Client: What surface does the nanobody cover on this target, the archaeal ribonuclease VapC?

Consultant: A largely helical patch running into a loop, with exposed hydrophobic side chains bordered by charged ones. The structures we discuss are models, and any gain, loss or lack of change in binding is computed rather than measured.

Client: Here is the target: MIAVDSNIWIYYLDPTTEEHEKVKSELERVILSEEILTSTIIWMEVSHYLFKVSRLPRGELGGMIKKLLRLSTLRVADFDFAMLNESLDMLSERYRGRIGGRDATILAMMQDFGVKRIMTHDKGFKGLGLEVIDPV

And the starting nanobody: QVQLQESGGGLVQAGGSLRLSCAASGITFSDYNMAWYRQTPGKQRERIAIIFSDGDAIYVDSVKGRFTISRDDAKNTMYLQMNSLIPEDTAVYYCNLAFFDRSNRNNFWGRGTQVTVSS

Modelled complex:
């Protein structure tokens, strides 16, 4: 099981990005071969970005996102009150000053599921005891 | 009851072609992603292709350019066109429909159809 960060989903879903082709190649291999851990809060971030920048009709954009969320290999975790508290502990104690709030939500999710592998283009995950896979 | 039924398997010579079909009942395909899997004896079942509800598809590298997944939502049927077949494609091929809802993973399989590629 591998976590996939919001920037990877954004590059996958926006073909105008420079990173799109490399991300598409690597992410589709992962979609076919293993389970992907993601969360409701990651997909709100992805949705916020794409609805802000995409020129596609909004109904079509919503359909694209929902078809990915129906993938049988996507484990979509709910971002609940317990996970919020864990994220706050990471921000205030374990990783104090080393991570942002968005990164803390991902680290909390990964800790809850025992996942130590992440696909991301964010260098902020390096040096946190994780296997970081950057397809770019 | 959701039921998936594969057809179109058989014996074919290397370099030949087959077209597999997967017909569904008890569920409407048009809202769902679907997949083809294959399994060789002594190995785990492998996902080889996915078709999205909008007709977009992704493939493992070993079948890219040779296999084409498609859907006909009016017939509630998914297809796998297999061209340039090689002996390594010999397997049982399975149709799969799976998705998460709020509480459970729903996972439906066909019975499988044997494809045998002779040299």
């Amino acid at each position: 099981m591998i976590a996939v960060d919001s920037n990877i989903w954004i590059y996958y879903l926006d073909p105008t990005t420079e990173e799109h082709e490399k991300v598409k190649s690597e992410l589709e291999r992962v979609i076919l071969s293993e389970e992907i851990l993601t969360s409701t809060i990651i997909w709100m971030e992805v949705s916020h970005y794409l609805f802000k920048v995409s020129r596609l009709p909004r109904g079509e954009l919503g359909g694209m996102i929902k078809k990915l969320l129906r993938l049988s290999t996507l484990r979509v975790a709910d971002f609940d009150f317990a996970m919020l508290n864990e994220s706050l502990d990471m921000l205030s104690e374990r990783y104090r000053g080393r991570i942002g709030g968005r990164d803390a939500t991902i680290l909390a999710m990964m800790q809850d599921f025992g996942v130590k592998r992440i696909m991301t283009h964010d260098k902020g995950f390096k040096g946190l005891g994780l296997e970081v896979i950057d397809p770019v | 009851q959701v039921q998936l039924q594969e057809s179109g398997g058989g014996l074919v010579q290397a370099g030949g072609s087959l077209r597999l079909s997967c017909a569904a009942s008890g569920i409407t395909f048009s809202d769902y992603n679907m997949a083809w899997y294959r399994q060789t004896p002594g190995k785990q079942r492998e996902r080889i292709a996915i078709i999205f509800s909008d007709g977009d598809a992704i493939y493992v590298d070993s079948v890219k350019g040779r296999f084409t997944i498609s859907r006909d939502d009016a017939k509630n049927t998914m297809y796998l066109q297999m061209n340039s077949l090689i002996p390594e494609d010999t397997a049982v091929y399975y149709c799969n429909l799976a998705f998460f809802d709020r509480s459970n993973r729903n996972n439906f399989w066909g019975r499988g159809t044997q494809v045998t590629v002779s040299s």

Numbering runs sequentially along each chain, with no antibody scheme. Each mutant is compared with the template, the best design so far. What does Asp54Glu do in the binder's CDR2?

Consultant: Asp54 lies against the target's Lys67 and forms a salt bridge with it. The mutation is predicted to impair binding severely, and the nanobody can no longer be placed reliably. Since glutamate keeps the charge, its extra length may be the difficulty.

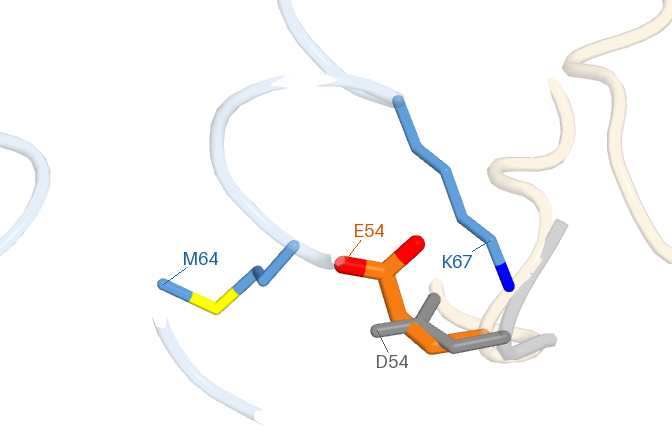
Asp54Glu beside the target's Met64 and Lys67, with the old side chain gray, the new one orange and target residues blue. Throughout, dashed lines are the polar contacts of just the one model drawn; only those that persist from model to model count as bonds in the text.

Client: What about Asp54Met + Tyr59Ser?

Consultant: Besides the Lys67 partner, this changes CDR2's Tyr59, which only grazes the target's Leu32. The mutant comes out behind in the prediction. Met54 rests against the target's Met64, Ser59 remains peripheral, and the binder's Arg47 loses hydrogen bonds to the target's Ser72 and Thr73. Losing the salt bridge is a plausible cause, though the mutations are not separated.

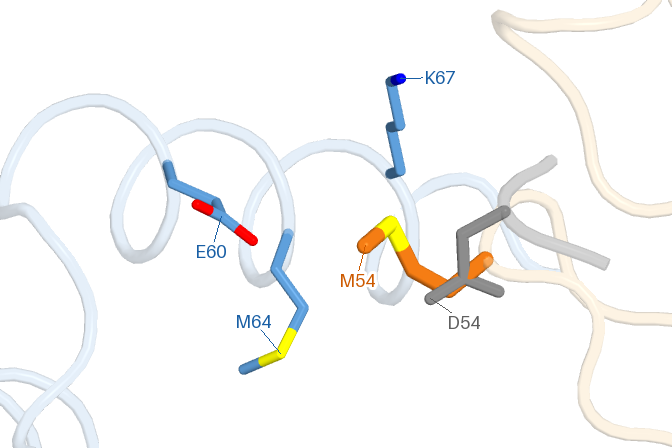
Asp54Met with the target's Glu60, Met64 and Lys67.

Client: And Phe52Leu, also in CDR2?

Consultant: The Phe52 ring nestles against the target's Lys67, Leu68 and Leu71. With leucine, the modelled interaction gets much weaker, and no dependable arrangement emerges. A smaller, branched side chain probably cannot cover that greasy patch as the flat ring does.

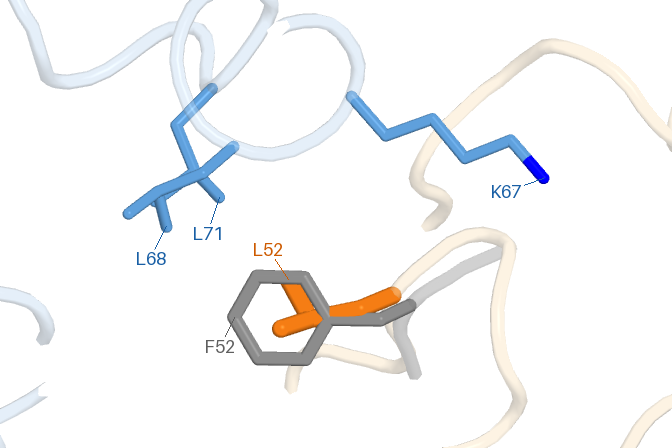
Phe52Leu with the target's Lys67, Leu68 and Leu71.

Client: How does Phe100Val fare in CDR3?

Consultant: Phe100 only brushes the target's Leu71, Ser72 and Leu74. The mutation is predicted to improve binding, so it joins the template. Val100 makes no persistent contact, and the binder's Arg105 loses its salt bridge to the target's Glu35, so the contacts don't explain the gain. Perhaps the loop settles more easily without the ring.

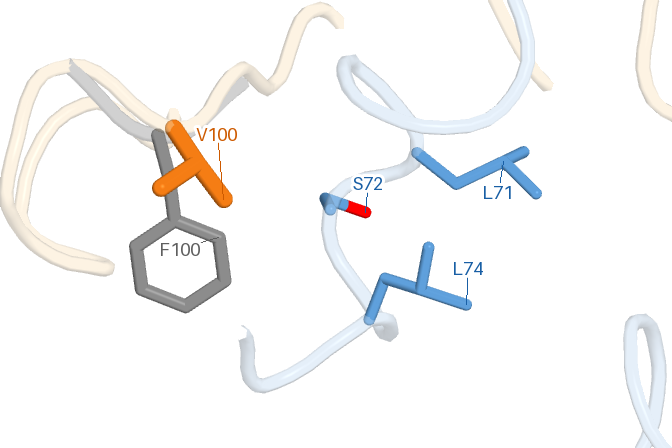
Phe100Val with the target's Leu71, Ser72 and Leu74.

Client: What happens with Ile50Leu?

Consultant: Ile50, in CDR2, sits against the target's Leu32 and Leu71. Predicted binding is about the same, and the template keeps isoleucine. Leu50 touches those residues and Ile31 only lightly. The binder's Arg47 loses its hydrogen bond to Thr73, while Arg105 gains one to the target's Leu74 backbone, so small shifts may cancel.

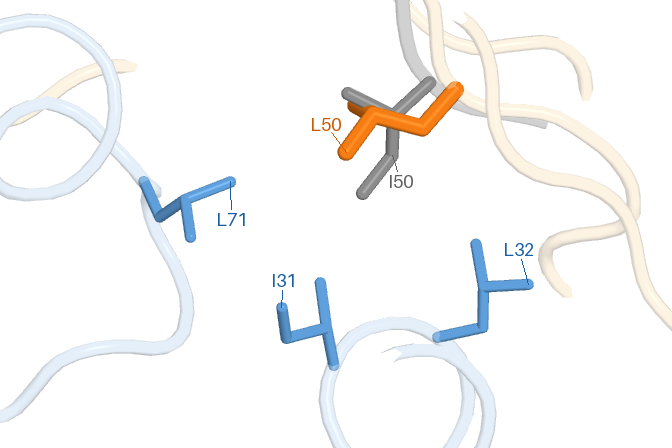
Ile50Leu with the target's Ile31, Leu32 and Leu71.

Client: And Ser53Arg + Ile58Leu?

Consultant: Both are in CDR2. Ser53 skims the target's Lys67, while Ile58 fits against its Glu28, Ile31 and Leu32. This mutant comes out far behind in the prediction. Arg53 brings positive charge close to the target's Arg70, Leu58 loses Ile31, and the binder's Phe52 slips off Leu68. Repulsion and poorer packing could each contribute.

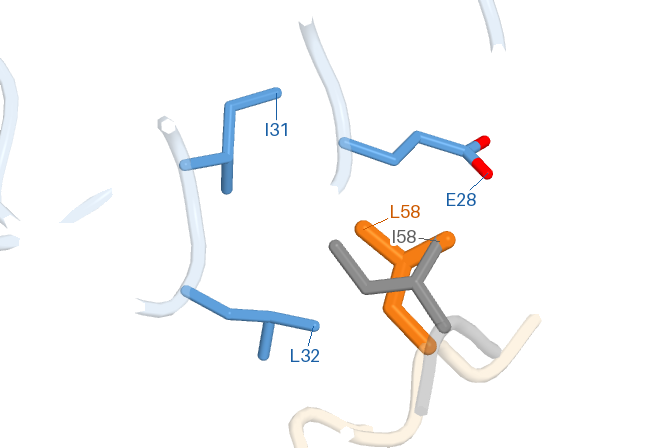
Ile58Leu with the target's Glu28, Ile31 and Leu32.

Client: What does Asp54Lys do?

Consultant: It reverses the charge of the aspartate paired with the target's Lys67. The modelled interaction gets far weaker, with no trustworthy placement of the binder. Lysine facing lysine would be expected to repel, although the glutamate result suggests that length matters too.

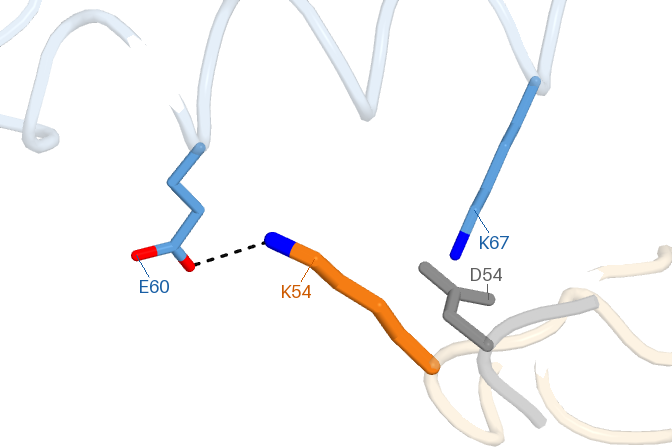
Asp54Lys with the target's Glu60 and Lys67.

Client: How about its CDR2 neighbor, with Asp56Tyr?

Consultant: Asp56 also forms a salt bridge with the target's Lys67. The prediction is essentially level, and Asp56 stays. Tyr56 hydrogen-bonds to the target's Lys24 and Glu28 and leans on Glu28, which seems to make up for the lost charge pair.

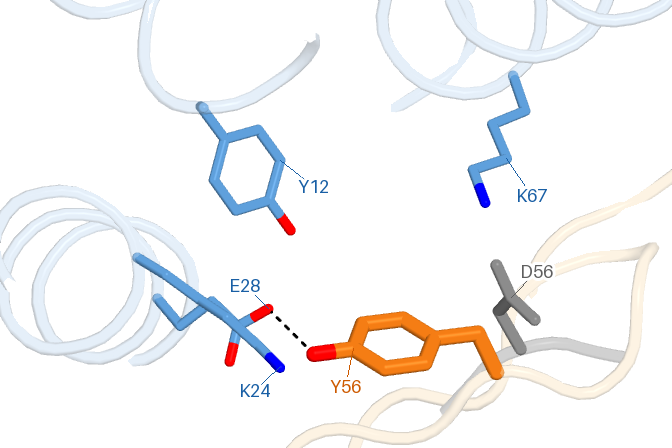
Asp56Tyr with the target's Tyr12, Lys24, Glu28 and Lys67.

Client: What of Phe52Trp + Asp54Ala?

Consultant: These replace the ring over the target's Lys67, Leu68 and Leu71 and the aspartate bridging to Lys67. Together they are predicted to impair binding greatly, leaving the complex uncertain. Tryptophan may be too bulky, and alanine cannot form the bridge, but either could be responsible.

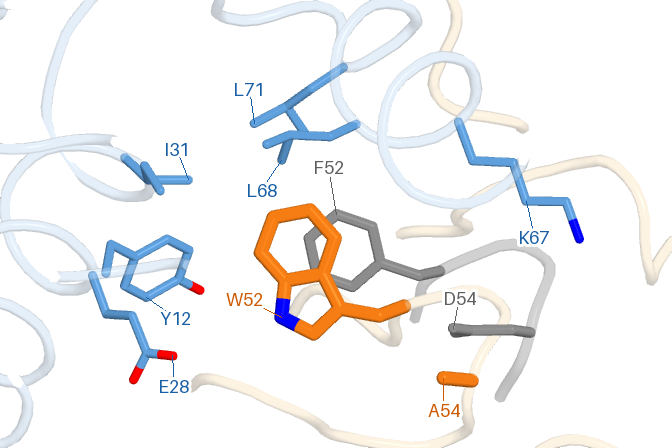
Phe52Trp + Asp54Ala with the target's Tyr12, Glu28, Ile31, Lys67, Leu68 and Leu71.

Client: And Tyr59Phe + Phe99Pro?

Consultant: Tyr59 grazes the target's Leu32, and CDR3's Phe99 lightly meets its Arg70 and Ser72. The pair comes out well behind in the prediction. Phe59 stays peripheral and Pro99 has no lasting contact. Elsewhere, the binder's Asp31 loses its backbone hydrogen bond to Arg70, and its Asn33 switches from the Lys67 backbone to that of Arg70. Proline may reshape CDR3 and disturb its neighbors, though its effect is not isolated.

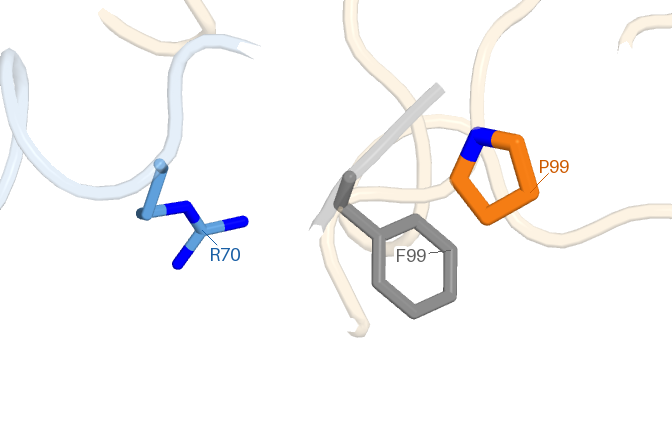
Phe99Pro with the target's Arg70.

Client: What does Ser53Asn give?

Consultant: Ser53 has just that glancing contact with the target's Lys67. Predicted binding hardly moves, so serine remains. Asn53 brushes Lys67 and Arg70, suggesting an edge position that accepts a small neutral residue without profiting from it.

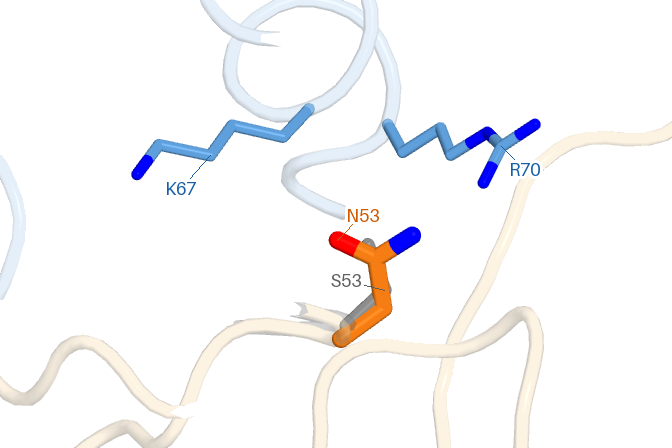
Ser53Asn with the target's Lys67 and Arg70.

Client: What about Asn33Val, in CDR1?

Consultant: Asn33 hydrogen-bonds to the backbone of the target's Lys67. The modelled interaction gets stronger, and Val33 enters the template. Valine tucks against the target's Arg70 and Leu71. The binder's Tyr32 now meets Arg70 as well, and its Asp31 exchanges a backbone hydrogen bond for a salt bridge with that arginine. Covering leucine and the arginine's hydrocarbon stem appears to be worth more than the old polar contact.

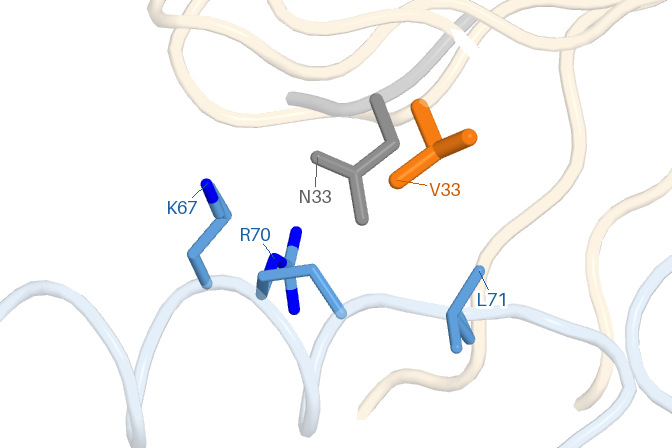
Asn33Val with the target's Lys67, Arg70 and Leu71.

Client: And Ala98Glu + Arg102Gly, in CDR3?

Consultant: Ala98 only just reaches the target's Ser72, and Arg102 has no regular partner. This mutant comes out ahead in the prediction, and both mutations are carried forward. Glu98 lies against Ser72 and hydrogen-bonds to its side chain and backbone. The binder's Asn107 also bonds to Ser72, and Val100 settles against Arg70 and Ser72. That network is the likely benefit, but Gly102, though it holds no contact, could help through flexibility or by removing positive charge.

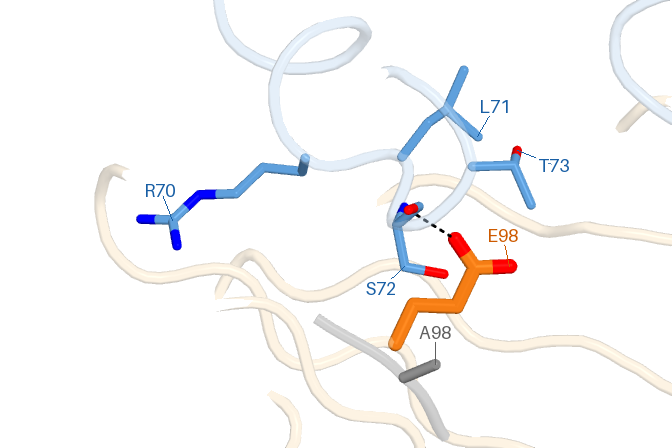
Ala98Glu with the target's Arg70, Leu71, Ser72 and Thr73.

Client: How does Val33Ala compare?

Consultant: Val33 is nestled against the target's Arg70 and Leu71. Alanine is predicted to impair binding sharply. It scarcely reaches Leu71, and the binder loses the Asp31 salt bridge and Val100 backbone hydrogen bond to Arg70, along with Glu98's bond to the Ser72 backbone. Valine's bulk seems to support the surrounding polar contacts.

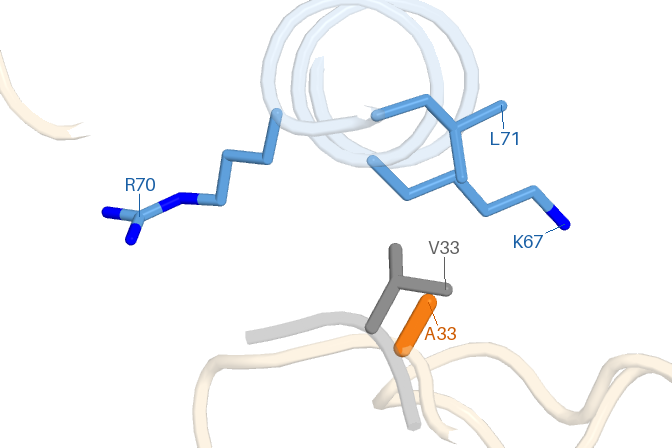
Val33Ala with the target's Lys67, Arg70 and Leu71.

Client: What about Phe52Leu + Asp54Leu?

Consultant: Phe52 still covers the target's Lys67, Leu68 and Leu71, and Asp54 still pairs with Lys67. The modelled interaction gets much weaker, and no reliable complex results. Phe52Leu alone had a similar effect on an earlier template, so this says little about Leu54, beyond suggesting that extra hydrophobicity there cannot replace the ring.

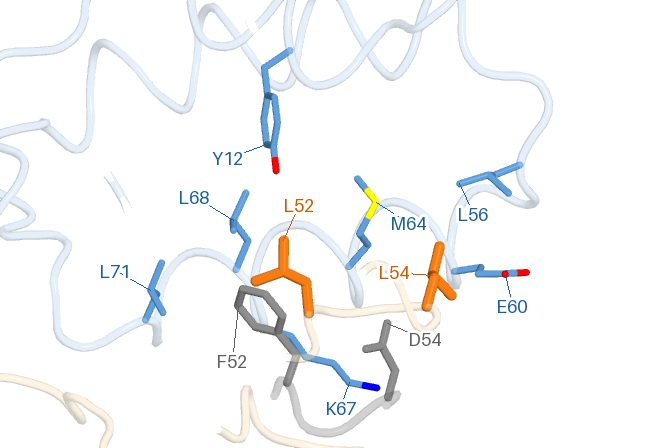
Phe52Leu + Asp54Leu with the target's Tyr12, Leu56, Glu60, Met64, Lys67, Leu68 and Leu71.

Client: And Val33Gly + Asn107Tyr?

Consultant: Val33 contacts the target's Arg70 and Leu71, while CDR3's Asn107 hydrogen-bonds to its Ser72. The mutant comes out far behind in the prediction. Gly33 keeps no contact, Tyr107 merely skims the target's Glu35 and Ser72, and Asp31 and Val100 again lose their polar links to Arg70. The resemblance to Val33Ala points to the missing valine, though tyrosine may add to the cost.

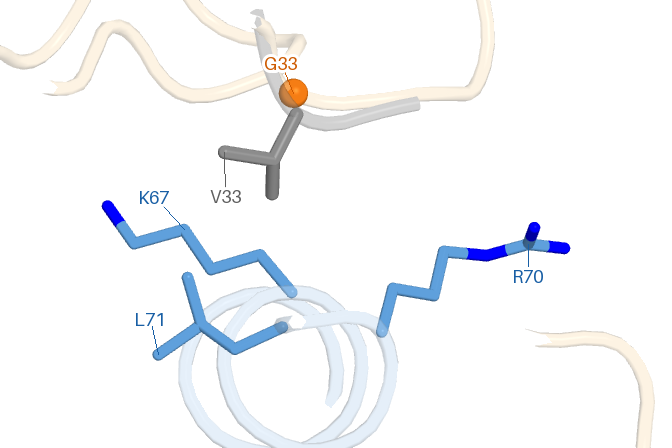
Val33Gly with the target's Lys67, Arg70 and Leu71.

Client: Which design is best overall?

Consultant: The template carrying Asn33Val + Ala98Glu + Phe100Val + Arg102Gly. It comes out far ahead of the starting nanobody in the prediction, and its interface is modelled with confidence.

Its sequence is: QVQLQESGGGLVQAGGSLRLSCAASGITFSDYVMAWYRQTPGKQRERIAIIFSDGDAIYVDSVKGRFTISRDDAKNTMYLQMNSLIPEDTAVYYCNLEFVDGSNRNNFWGRGTQVTVSS

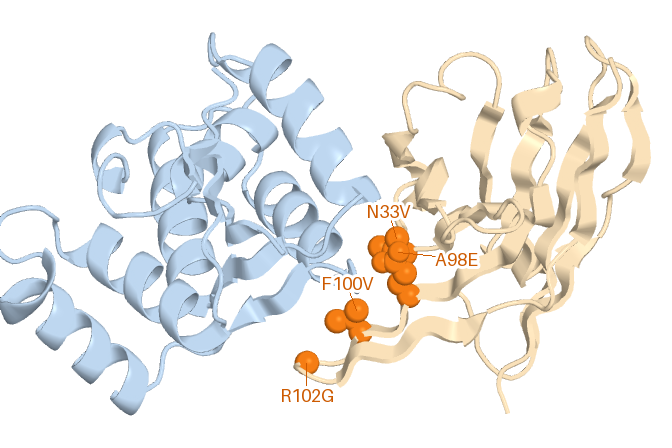
The whole final complex, with the target pale blue, the binder pale orange and side chains that differ from the start as orange spheres.

Client: So what does this target want from a binder?

Consultant: The predictions favor a closely fitted hydrophobic center with polar anchors around it. That means phenylalanine at binder position 52 over the target's Lys67, Leu68 and Leu71, and valine at 33 against Arg70 and Leu71. The binder's Ile50, Ile58 and framework Val60 cover the target's Leu32, while framework Arg47 hydrogen-bonds to Thr73 and the Ile31 backbone.

Around these, they favor short acidic side chains facing the target's basic ones, with Asp54 at Lys67 and Asp31 at Arg70. In CDR3, they favor the compact Val100, with Glu98 and Asn107 hydrogen-bonding to the target's Ser72, in a loop that also carries Gly102. There is some latitude for leucine at 50, asparagine at 53 and tyrosine at 56.

The predictions argue against shrinking Phe52 or Val33, and against replacing Asp54, even with glutamate. With less certainty, because each came paired with another mutation, they also discourage proline at 99 and a positive charge at 53, next to the target's Arg70.